# Teaching a nanobody to hold chorismate mutase

The target is chorismate mutase from Alphaproteobacteria.

Target sequence: MSAAELAARRTRIDRIDAVLVRLVAARQRQVALIAGLKAGPESVRDPQRVAAILARVRSAAGRCGLDEALAVAVWRELLERSAEAQQALLRRSDPIGRLDDGQAAGASPSSLSAPRSSMLDGTVVQESS

Starting nanobody, numbered sequentially along the chain: QVQLQESGGGLVQAGGSLRLSCAASGSVSNILRMGWYRQAPGKLRELVAAINKGGDTYYADSVKGRFTISRDNAKNTVYLQMNSLKAEDTAVYYCNAIVGRGGLVYLYWGQGTQVTVSS

Co-folded model of the target and the binder:
């Protein structure tokens, strides 16, 4: 395998990873909306829902020729981090003295293609004025 | 933008009661959840009570049976009725709103209102 051919395959992987990041960001936004509908952090973890998601992912992976063990491992991690993010949102333990006023979380409603640094703040999204 | 205006804090004797109010104004069409947090000196802020869009409520174990959260949808206002107050309830109480808008989640905080419970 030539060095040029290896570099071309790596470039294609980098492009695929860029798409995956945007899709995971879109998923994260839906998880945040779902969390906002919950009254307290005890409602976040739902083992039946987790099992249903993993079953769907395993089935979809089989249909696409994706290794099922890989798919399950990836979605277990996404689900665990999502549960942690939801609980952090609902507990919101940060000191008030760190609040910056008024900026809405993320970009416009169509921002699936444009990641925002405020979405990576450990407290989920925007803080009020 | 959403603005939160808190009121009802003050000084009260142990065993007494207070009612906190938090009125939301501005872009209030999709408030998903409102709640009360408190922070005492030297402590982390803690979630006290919350009410979601569907009317489900949450209470911290330390306030269950003594505090009641309620909502007036016509006024976009939530209330925290605090009964049987104790010295450990002394804190700044902050109103919080979680708002969904354009597929995004926004958090808003009030300025806080002091509750002081004297023995």
């Amino acid at each position: 395998m030539s060095a040029a051919e290896l570099a071309a395959r790596r470039t294609r992987i980098d492009r695929i990873d860029a798409v995956l990041v945007r899709l995971v960001a879109a998923r994260q936004r839906q998880v945040a909306l779902i969390a906002g509908l919950k009254a307290g952090p005890e409602s976040v973890r739902d083992p039946q829902r987790v099992a249903a998601i993993l079953a769907r992912v395993r089935s979809a992976a089989g249909r696409c020729g994706l290794d099922e063990a890989l798919a399950v491992a990836v979605w277990r991690e996404l689900l665990e981090r999502s549960a942690e993010a939801q609980q952090a949102l609902l507990r919101r333990s940060d000191p008030i003295g760190r609040l910056d006023d008024g900026q809405a979380a993320g970009a416009s409603p169509s921002s699936l293609s444009a990641p925002r640094s405020s979405m990576l703040d450990g407290t989920v999204v925007q803080e009020s004025s | 933008q959403v603005q939160l205006q808190e009121s009802g804090g003050g000084l009260v004797q142990a065993g007494g009661s207070l009612r906190l109010s938090c009125a939301a104004s501005g872009s209030v069409s999709n408030i998903l959840r409102m709640g009360w947090y408190r922070q005492a000196p030297g402590k982390l802020r803690e979630l006290v009570a919350a009410i979601n869009k569907g009317g489900d409520t949450y209470y911290a174990d330390s306030v269950k049976g003594r505090f009641t959260i309620s909502r007036d949808n016509a006024k976009n206002t939530v209330y925290l009725q605090m009964n049987s107050l104790k010295a450990e309830d002394t804190a700044v109480y902050y109103c919080n709103a979680i708002v969904g808008r354009g597929g995004l989640v926004y958090l808003y905080w009030g300025q806080g209102t002091q509750v002081t419970v004297s023995s």

Every structure and every verdict on binding below is computed; nothing here was measured in a lab.

## Round 1: valine in place of Ala50

After valine replaces Ala50, the binder is predicted to hold on to the target far more loosely than the starting design does. Ala50 sits in CDR2, where it only grazes the target's Ala39. With valine, the model no longer settles on a believable pose, so there are no new contacts to read. Valine is bulkier, and the likely problem is too little room for it. The starting design stays the best so far.

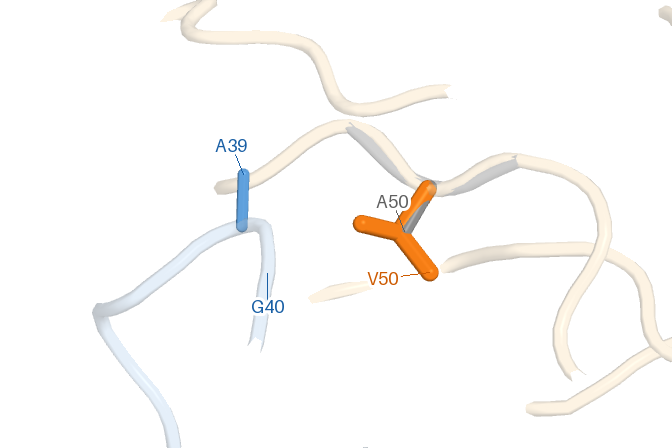
Valine in place of Ala50, laid onto the earlier pose, near target residues Ala39 and Gly40; the old side chain is gray, the new one orange and the target blue. Each close-up shows one of several predicted models, with close polar atoms joined by dashes; a bond that most other predictions lack is treated as absent in the text.

## Round 2: isoleucine for Leu32, glutamine for Asn52, phenylalanine for Tyr106

Binding with isoleucine in place of Leu32, glutamine in place of Asn52 and phenylalanine in place of Tyr106 is predicted to worsen by a wide margin. In the starting design, Leu32 (CDR1) sits against the target's Leu33, Gly36 and Leu37. Asn52 (CDR2) hydrogen-bonds to the backbone of Leu37, and Tyr106 (CDR3) rests on Ala104. The model finds no reliable pose for the triple variant. Glutamine's extra length may disturb the contact at Leu37, but the round cannot separate the three substitutions. The starting design carries on.

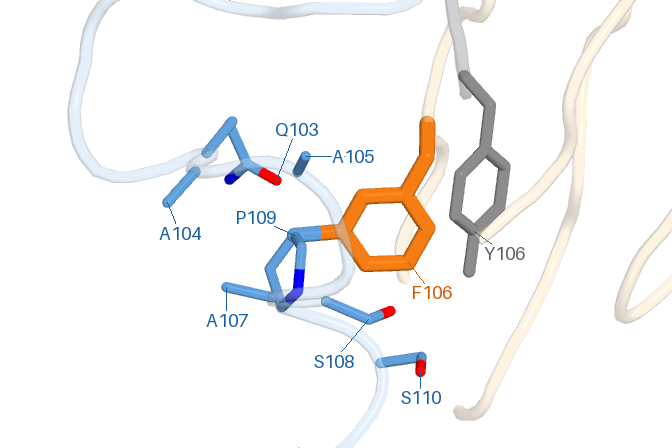
Phenylalanine in place of Tyr106, with target residues including Ala104, Ala105 and Pro109.

## Round 3: aspartate in place of Gly102

With aspartate in place of Gly102, predicted binding stays about level. This CDR3 position has no lasting contact with the target before or after the substitution, although the modelled pose shifts. A residue that faces no partner can plausibly change without much effect, even when it gains a charge. The starting design remains the best so far.

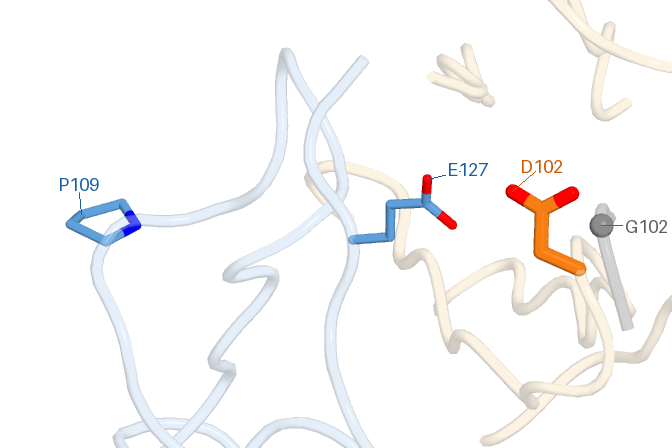
Aspartate in place of Gly102, with target residues Pro109 and Glu127.

## Round 4: serine for Leu32, isoleucine for Gly103, leucine for Tyr106

A quick pass on serine in place of Leu32, isoleucine in place of Gly103 and leucine in place of Tyr106: the trio is predicted to be roughly neutral for binding. Ser32 hydrogen-bonds to the backbone of the target's Gly36 and still touches Leu37. Ile103 now rests on Arg29, which Gly103 only brushed. Leu106 gives up Ala104 for a faint touch on Val125. The pose shifts, and two other binder residues lose packing: Asn52 against Leu37 and Leu104 against Arg29. Gains and losses may simply offset each other. The starting design is kept.

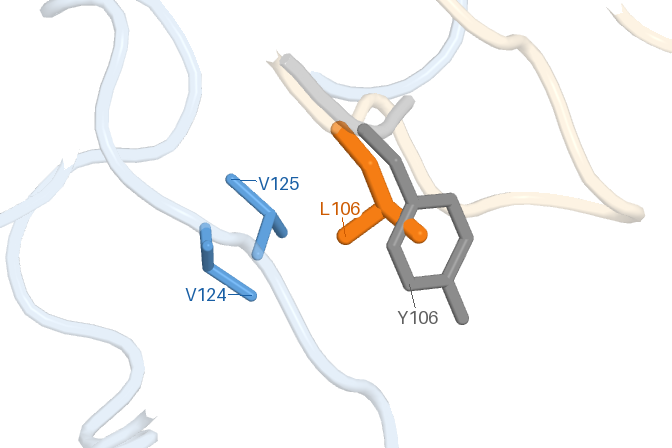
Leucine in place of Tyr106, with the old binder laid onto the new pose, near target residues Val124 and Val125.

## Round 5: serine in place of Tyr108

Following serine in place of Tyr108, the target is predicted to be bound about as well as by the best design so far. Tyr108 lies in CDR3 without a steady target contact, and Ser108 has none either. The pose moves somewhat, but losing a large aromatic ring here seems to cost little, presumably because the ring was not gripping anything. The starting design still leads.

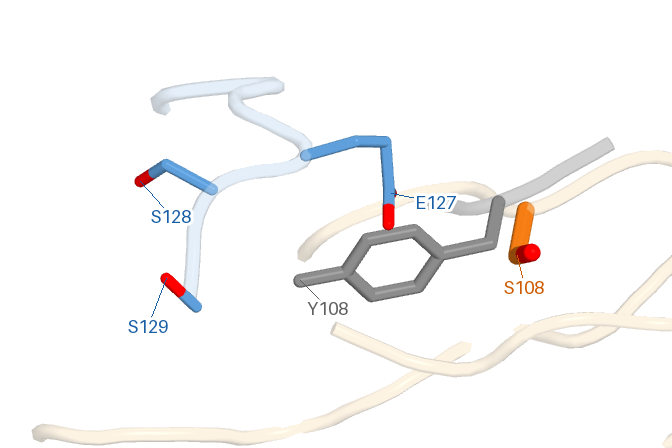
Serine in place of Tyr108, with target residues Glu127, Ser128 and Ser129.

## Round 6: glutamate in place of Asn52

After glutamate replaces Asn52, the binder is expected to hold on to the target far more loosely than the best design so far does. Asn52 hydrogen-bonds to the backbone of the target's Leu37 and packs against that residue. Glutamate is both longer and negatively charged, and no trustworthy pose emerges. Either change could be to blame, since this site works with a compact, neutral side chain. The starting design is retained.

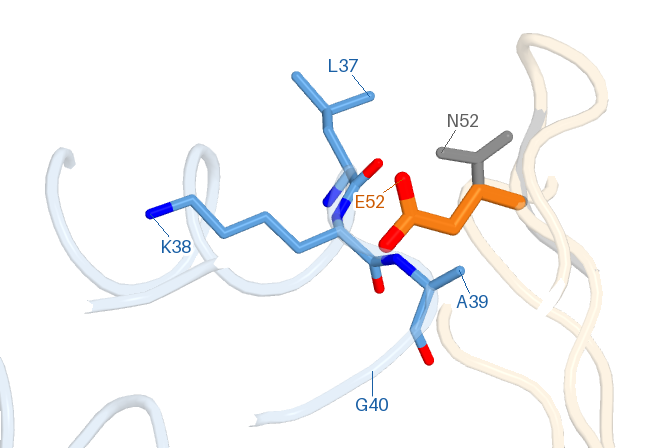
Glutamate in place of Asn52, laid onto the earlier pose, near target residues Leu37, Lys38, Ala39 and Gly40.

## Round 7: glutamine in place of Tyr106

Binding with glutamine in place of Tyr106 is predicted to improve. The tyrosine rested on the target's Ala104; Gln106 only skims Asp100 and Thr123 in a shifted pose. The visible contacts therefore don't account for the gain. One possibility is that a polar side chain suits this lightly covered spot better than a large aromatic one. This design becomes the best so far, and Gln106 is carried forward.

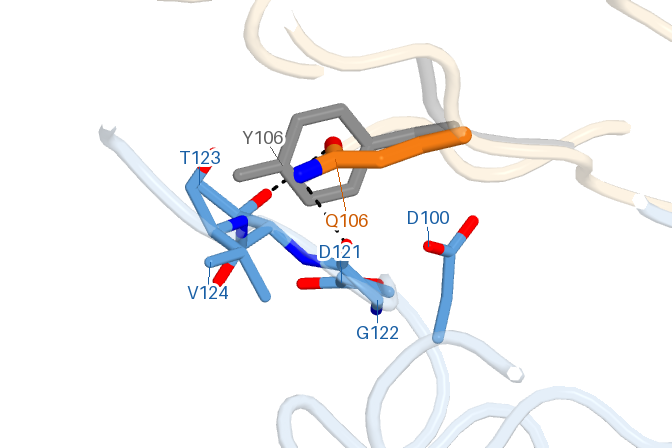
Glutamine in place of Tyr106, with the old binder laid onto the new pose, near target residues Asp100, Asp121, Gly122, Thr123 and Val124.

## Round 8: alanine in place of Asn52

With alanine in place of Asn52, predicted binding rises. The substitution gives up the hydrogen bond to the backbone of the target's Leu37 and the packing there. In a shifted pose, Ala52 sits against Lys38 and Ala39 instead. A small, nonpolar side chain may simply fit this surface more easily, enough to repay the lost bond. The design with Ala52 and Gln106 is the new best so far.

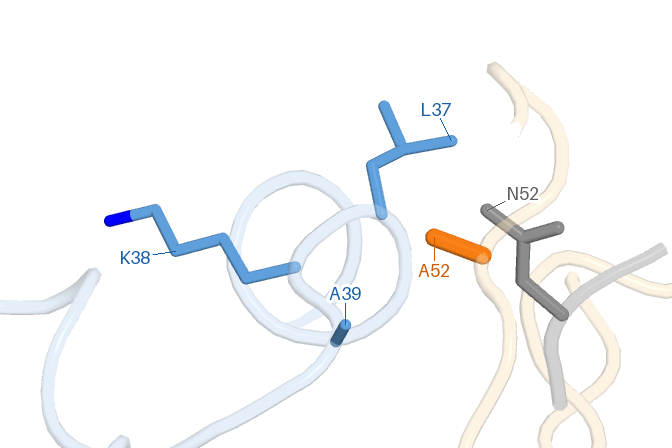
Alanine in place of Asn52, with target residues Leu37, Lys38 and Ala39.

## Round 9: isoleucine for Met34, arginine for Lys53, aspartate for Gly103

A quick pass on isoleucine in place of Met34, arginine in place of Lys53 and aspartate in place of Gly103: together they are predicted to help binding. Asp103, in CDR3, hydrogen-bonds to the target's Gln30, where glycine only brushed Arg29 and Leu33. Residue 34 in CDR1 touches nothing on the target either way. In CDR2, Arg53 loses the packing that Lys53 had on Leu37, and Leu104 also lets go of Arg29. The new polar contact at 103 is a plausible contributor, but no variant isolates it. All three substitutions are carried forward.

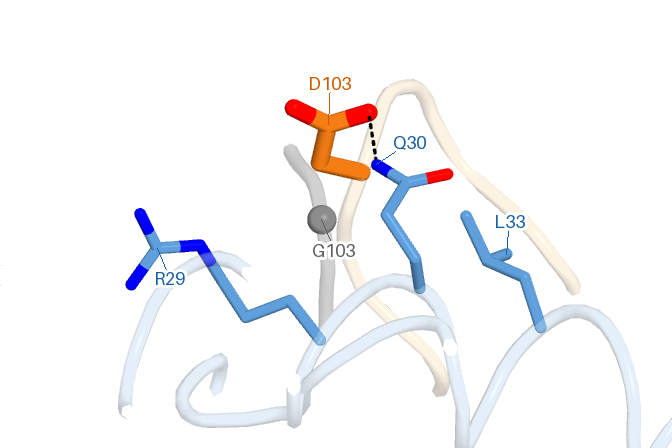
Aspartate in place of Gly103, with target residues Arg29, Gln30 and Leu33.

## Round 10: glycine in place of Leu107

Following glycine in place of Leu107, the target is predicted to be bound worse than by the best design so far. Leu107, in CDR3, packs against the target's Leu89 and Pro95. Gly107 merely grazes Asp100 and Pro109 in a shifted pose. Glycine has no side chain to cover that nonpolar surface, which probably explains the loss. Leu107 stays.

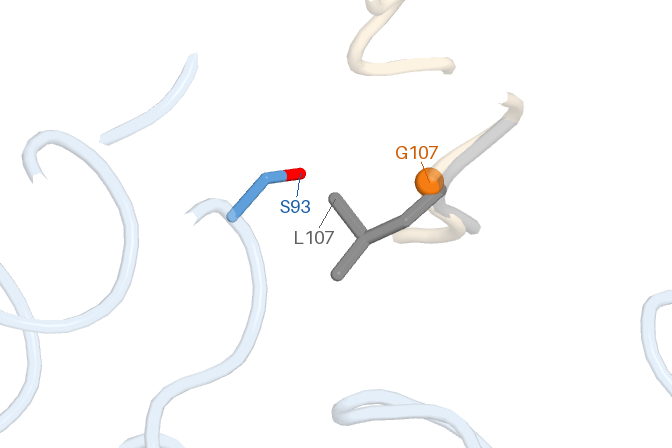
Glycine in place of Leu107, with the old binder laid onto the new pose, near target residue Ser93.

## Round 11: lysine for Arg33, proline for Asn96, isoleucine for Leu107

After lysine replaces Arg33, proline replaces Asn96 and isoleucine replaces Leu107, the binder is modelled as holding on to the target far more loosely than the best design so far does. Arg33, in CDR1, hydrogen-bonds to the backbone of the target's Lys38, Ala39 and Leu90. Asn96, in CDR3, hydrogen-bonds to Ser93, and Leu107 covers Leu89 and Pro95. No dependable pose survives. Proline's side chain cannot hydrogen-bond as asparagine's can, a likely handicap, though the blame may be shared. The previous best is kept.

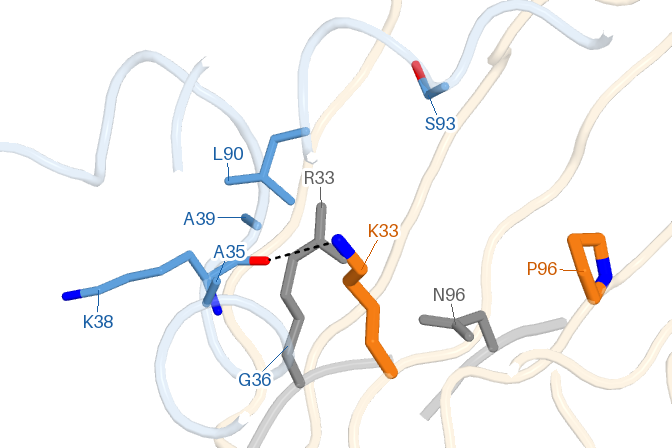
Lysine in place of Arg33 and proline in place of Asn96, with target residues including Lys38, Ala39, Leu90 and Ser93.

## Round 12: aspartate for Ala52, glycine for Tyr58, tyrosine for Asn96

Binding with aspartate in place of Ala52, glycine in place of Tyr58 and tyrosine in place of Asn96 is predicted to worsen severely. Ala52 packs on the target's Ala39, while Tyr58, also in CDR2, spreads over Ala39, Gly40, Pro41 and Glu42. Asn96 bonds to Ser93. The model cannot place the variant with confidence. Glycine removes the whole tyrosine side chain, probably a serious loss, but the three effects remain tangled. The best design so far is unchanged.

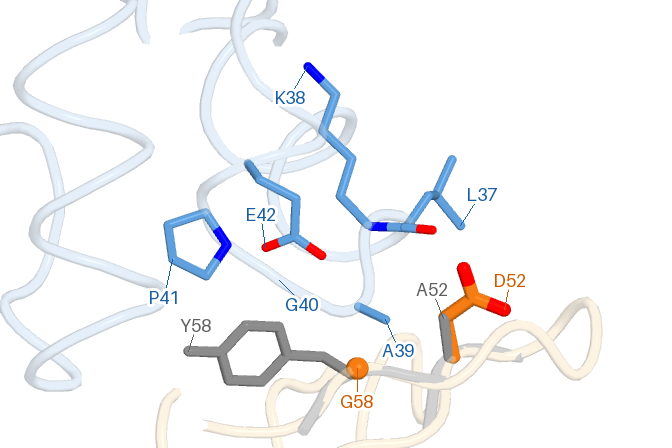
Glycine in place of Tyr58 and aspartate in place of Ala52, laid onto the earlier pose, near target residues Leu37 to Glu42.

## Round 13: glutamate in place of Asp103

With glutamate in place of Asp103, predicted binding stays about level. Glu103 keeps the hydrogen bond to the target's Gln30 and adds a salt bridge with Arg29. The two side chains share a negative charge, which may be why they perform alike. The contacts don't show why the added salt bridge brings no gain. Asp103 is kept.

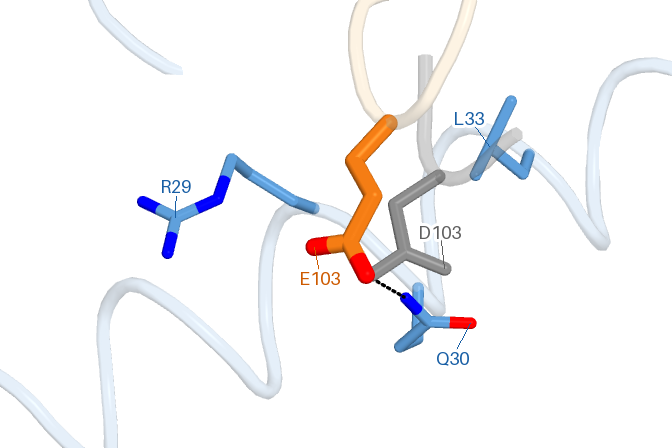
Glutamate in place of Asp103, with target residues Arg29, Gln30 and Leu33.

## Round 14: serine for Leu32, glycine for Ala52, isoleucine for Thr57

A quick pass on serine in place of Leu32, glycine in place of Ala52 and isoleucine in place of Thr57: the set is predicted to hurt binding badly. Ser32 hydrogen-bonds to the backbone of the target's Gly36 but loses leucine's packing on Gly36 and Leu37. Gly52 only grazes Ala39, as residue 57 does before and after. Elsewhere the shifted binder gains contacts: Arg33 on Ala39, Tyr37 with Ser93 and Leu44 on Arg92. Those gains apparently don't make up for the nonpolar surface lost at 32 and 52 together. The best design so far stands.

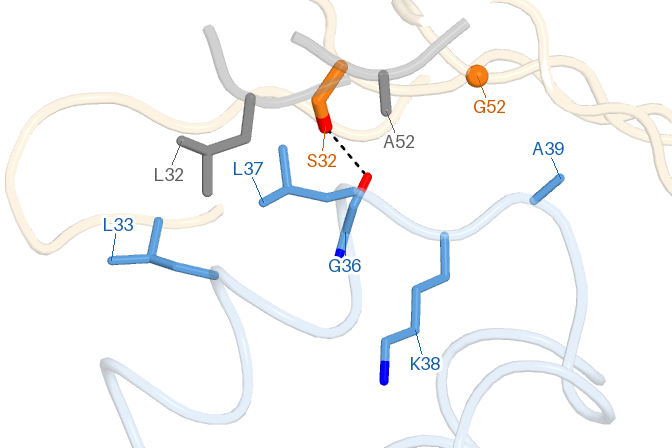
Serine in place of Leu32 and glycine in place of Ala52, with target residues Leu33, Gly36, Leu37, Lys38 and Ala39.

## Round 15: phenylalanine in place of Ile98

Following phenylalanine in place of Ile98, the target is predicted to be bound worse than by the best design so far. Ile98, in CDR3, packs on the target's Gly36 and Leu89; Phe98 keeps both and adds Leu90. The pose shifts, Ala50 packs on Ala39, and Asp103 trades its hydrogen bond with Gln30 for a salt bridge with Arg29. More contact does not mean a better prediction here, perhaps because the larger ring forces a poorer fit. Ile98 stays.

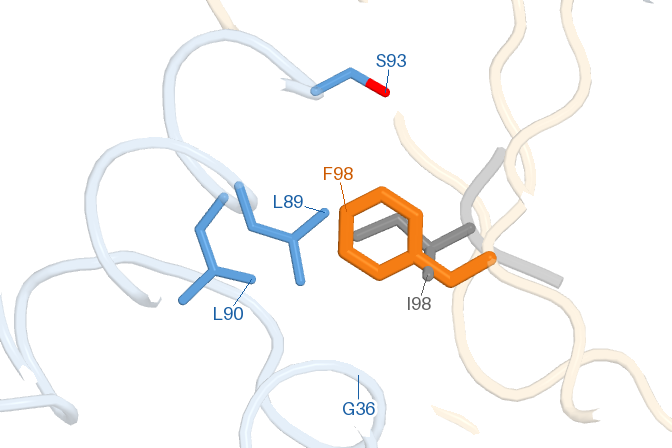
Phenylalanine in place of Ile98, with target residues Gly36, Leu89, Leu90 and Ser93.

## The best design overall

The design from round 9 finishes as the best, predicted to bind far better than the starting nanobody. It carries Ile34, Ala52, Arg53, Asp103 and Gln106.

Final sequence: QVQLQESGGGLVQAGGSLRLSCAASGSVSNILRIGWYRQAPGKLRELVAAIARGGDTYYADSVKGRFTISRDNAKNTVYLQMNSLKAEDTAVYYCNAIVGRGDLVQLYWGQGTQVTVSS

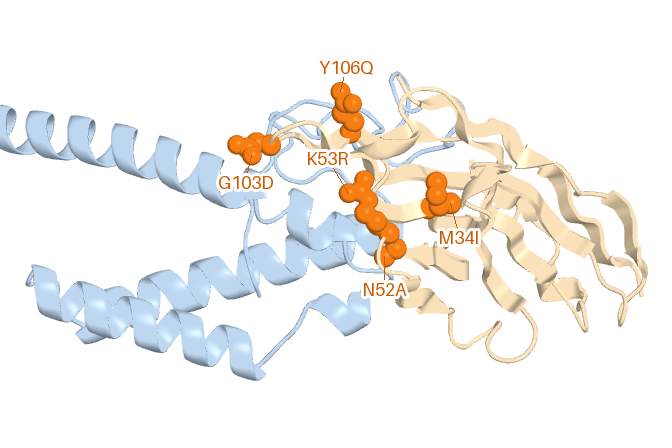
The whole final complex, with the target in pale blue, the binder in pale orange and the side chains that differ from the start as orange spheres.

## What this target wants from a binder

The predictions favor a nonpolar core flanked by polar anchors. Leu32, Ile98 and Leu107 cover the target's Gly36, Leu37, Leu89 and Pro95. Glycine at 107 and phenylalanine at 98 each do worse alone, so these sites seem to want a mid-sized nonpolar side chain. At 32, serine appears in one neutral set and one poor one, so the case for leucine is softer.

CDR2 calls for restraint. Position 50 favors alanine over valine. Position 52 favors alanine over asparagine, and glutamate there fails on its own; glutamine, aspartate and glycine appear only in sets that fail. Tyr58 offers broad contact across Ala39 to Glu42, and the one set that removes it does badly.

For polar contacts, Arg33 reaches the target's backbone and Asn96 pairs with Ser93. Both look worth keeping, though they were changed only in combinations. Position 103 accepts either acid, close to Gln30 and Arg29. Position 106 favors glutamine over tyrosine, while 102 and 108, tested on the starting design, tolerate change. Above all, avoid extra bulk at 50 and 98, a negative charge at 52, and the loss of the side chain at 107.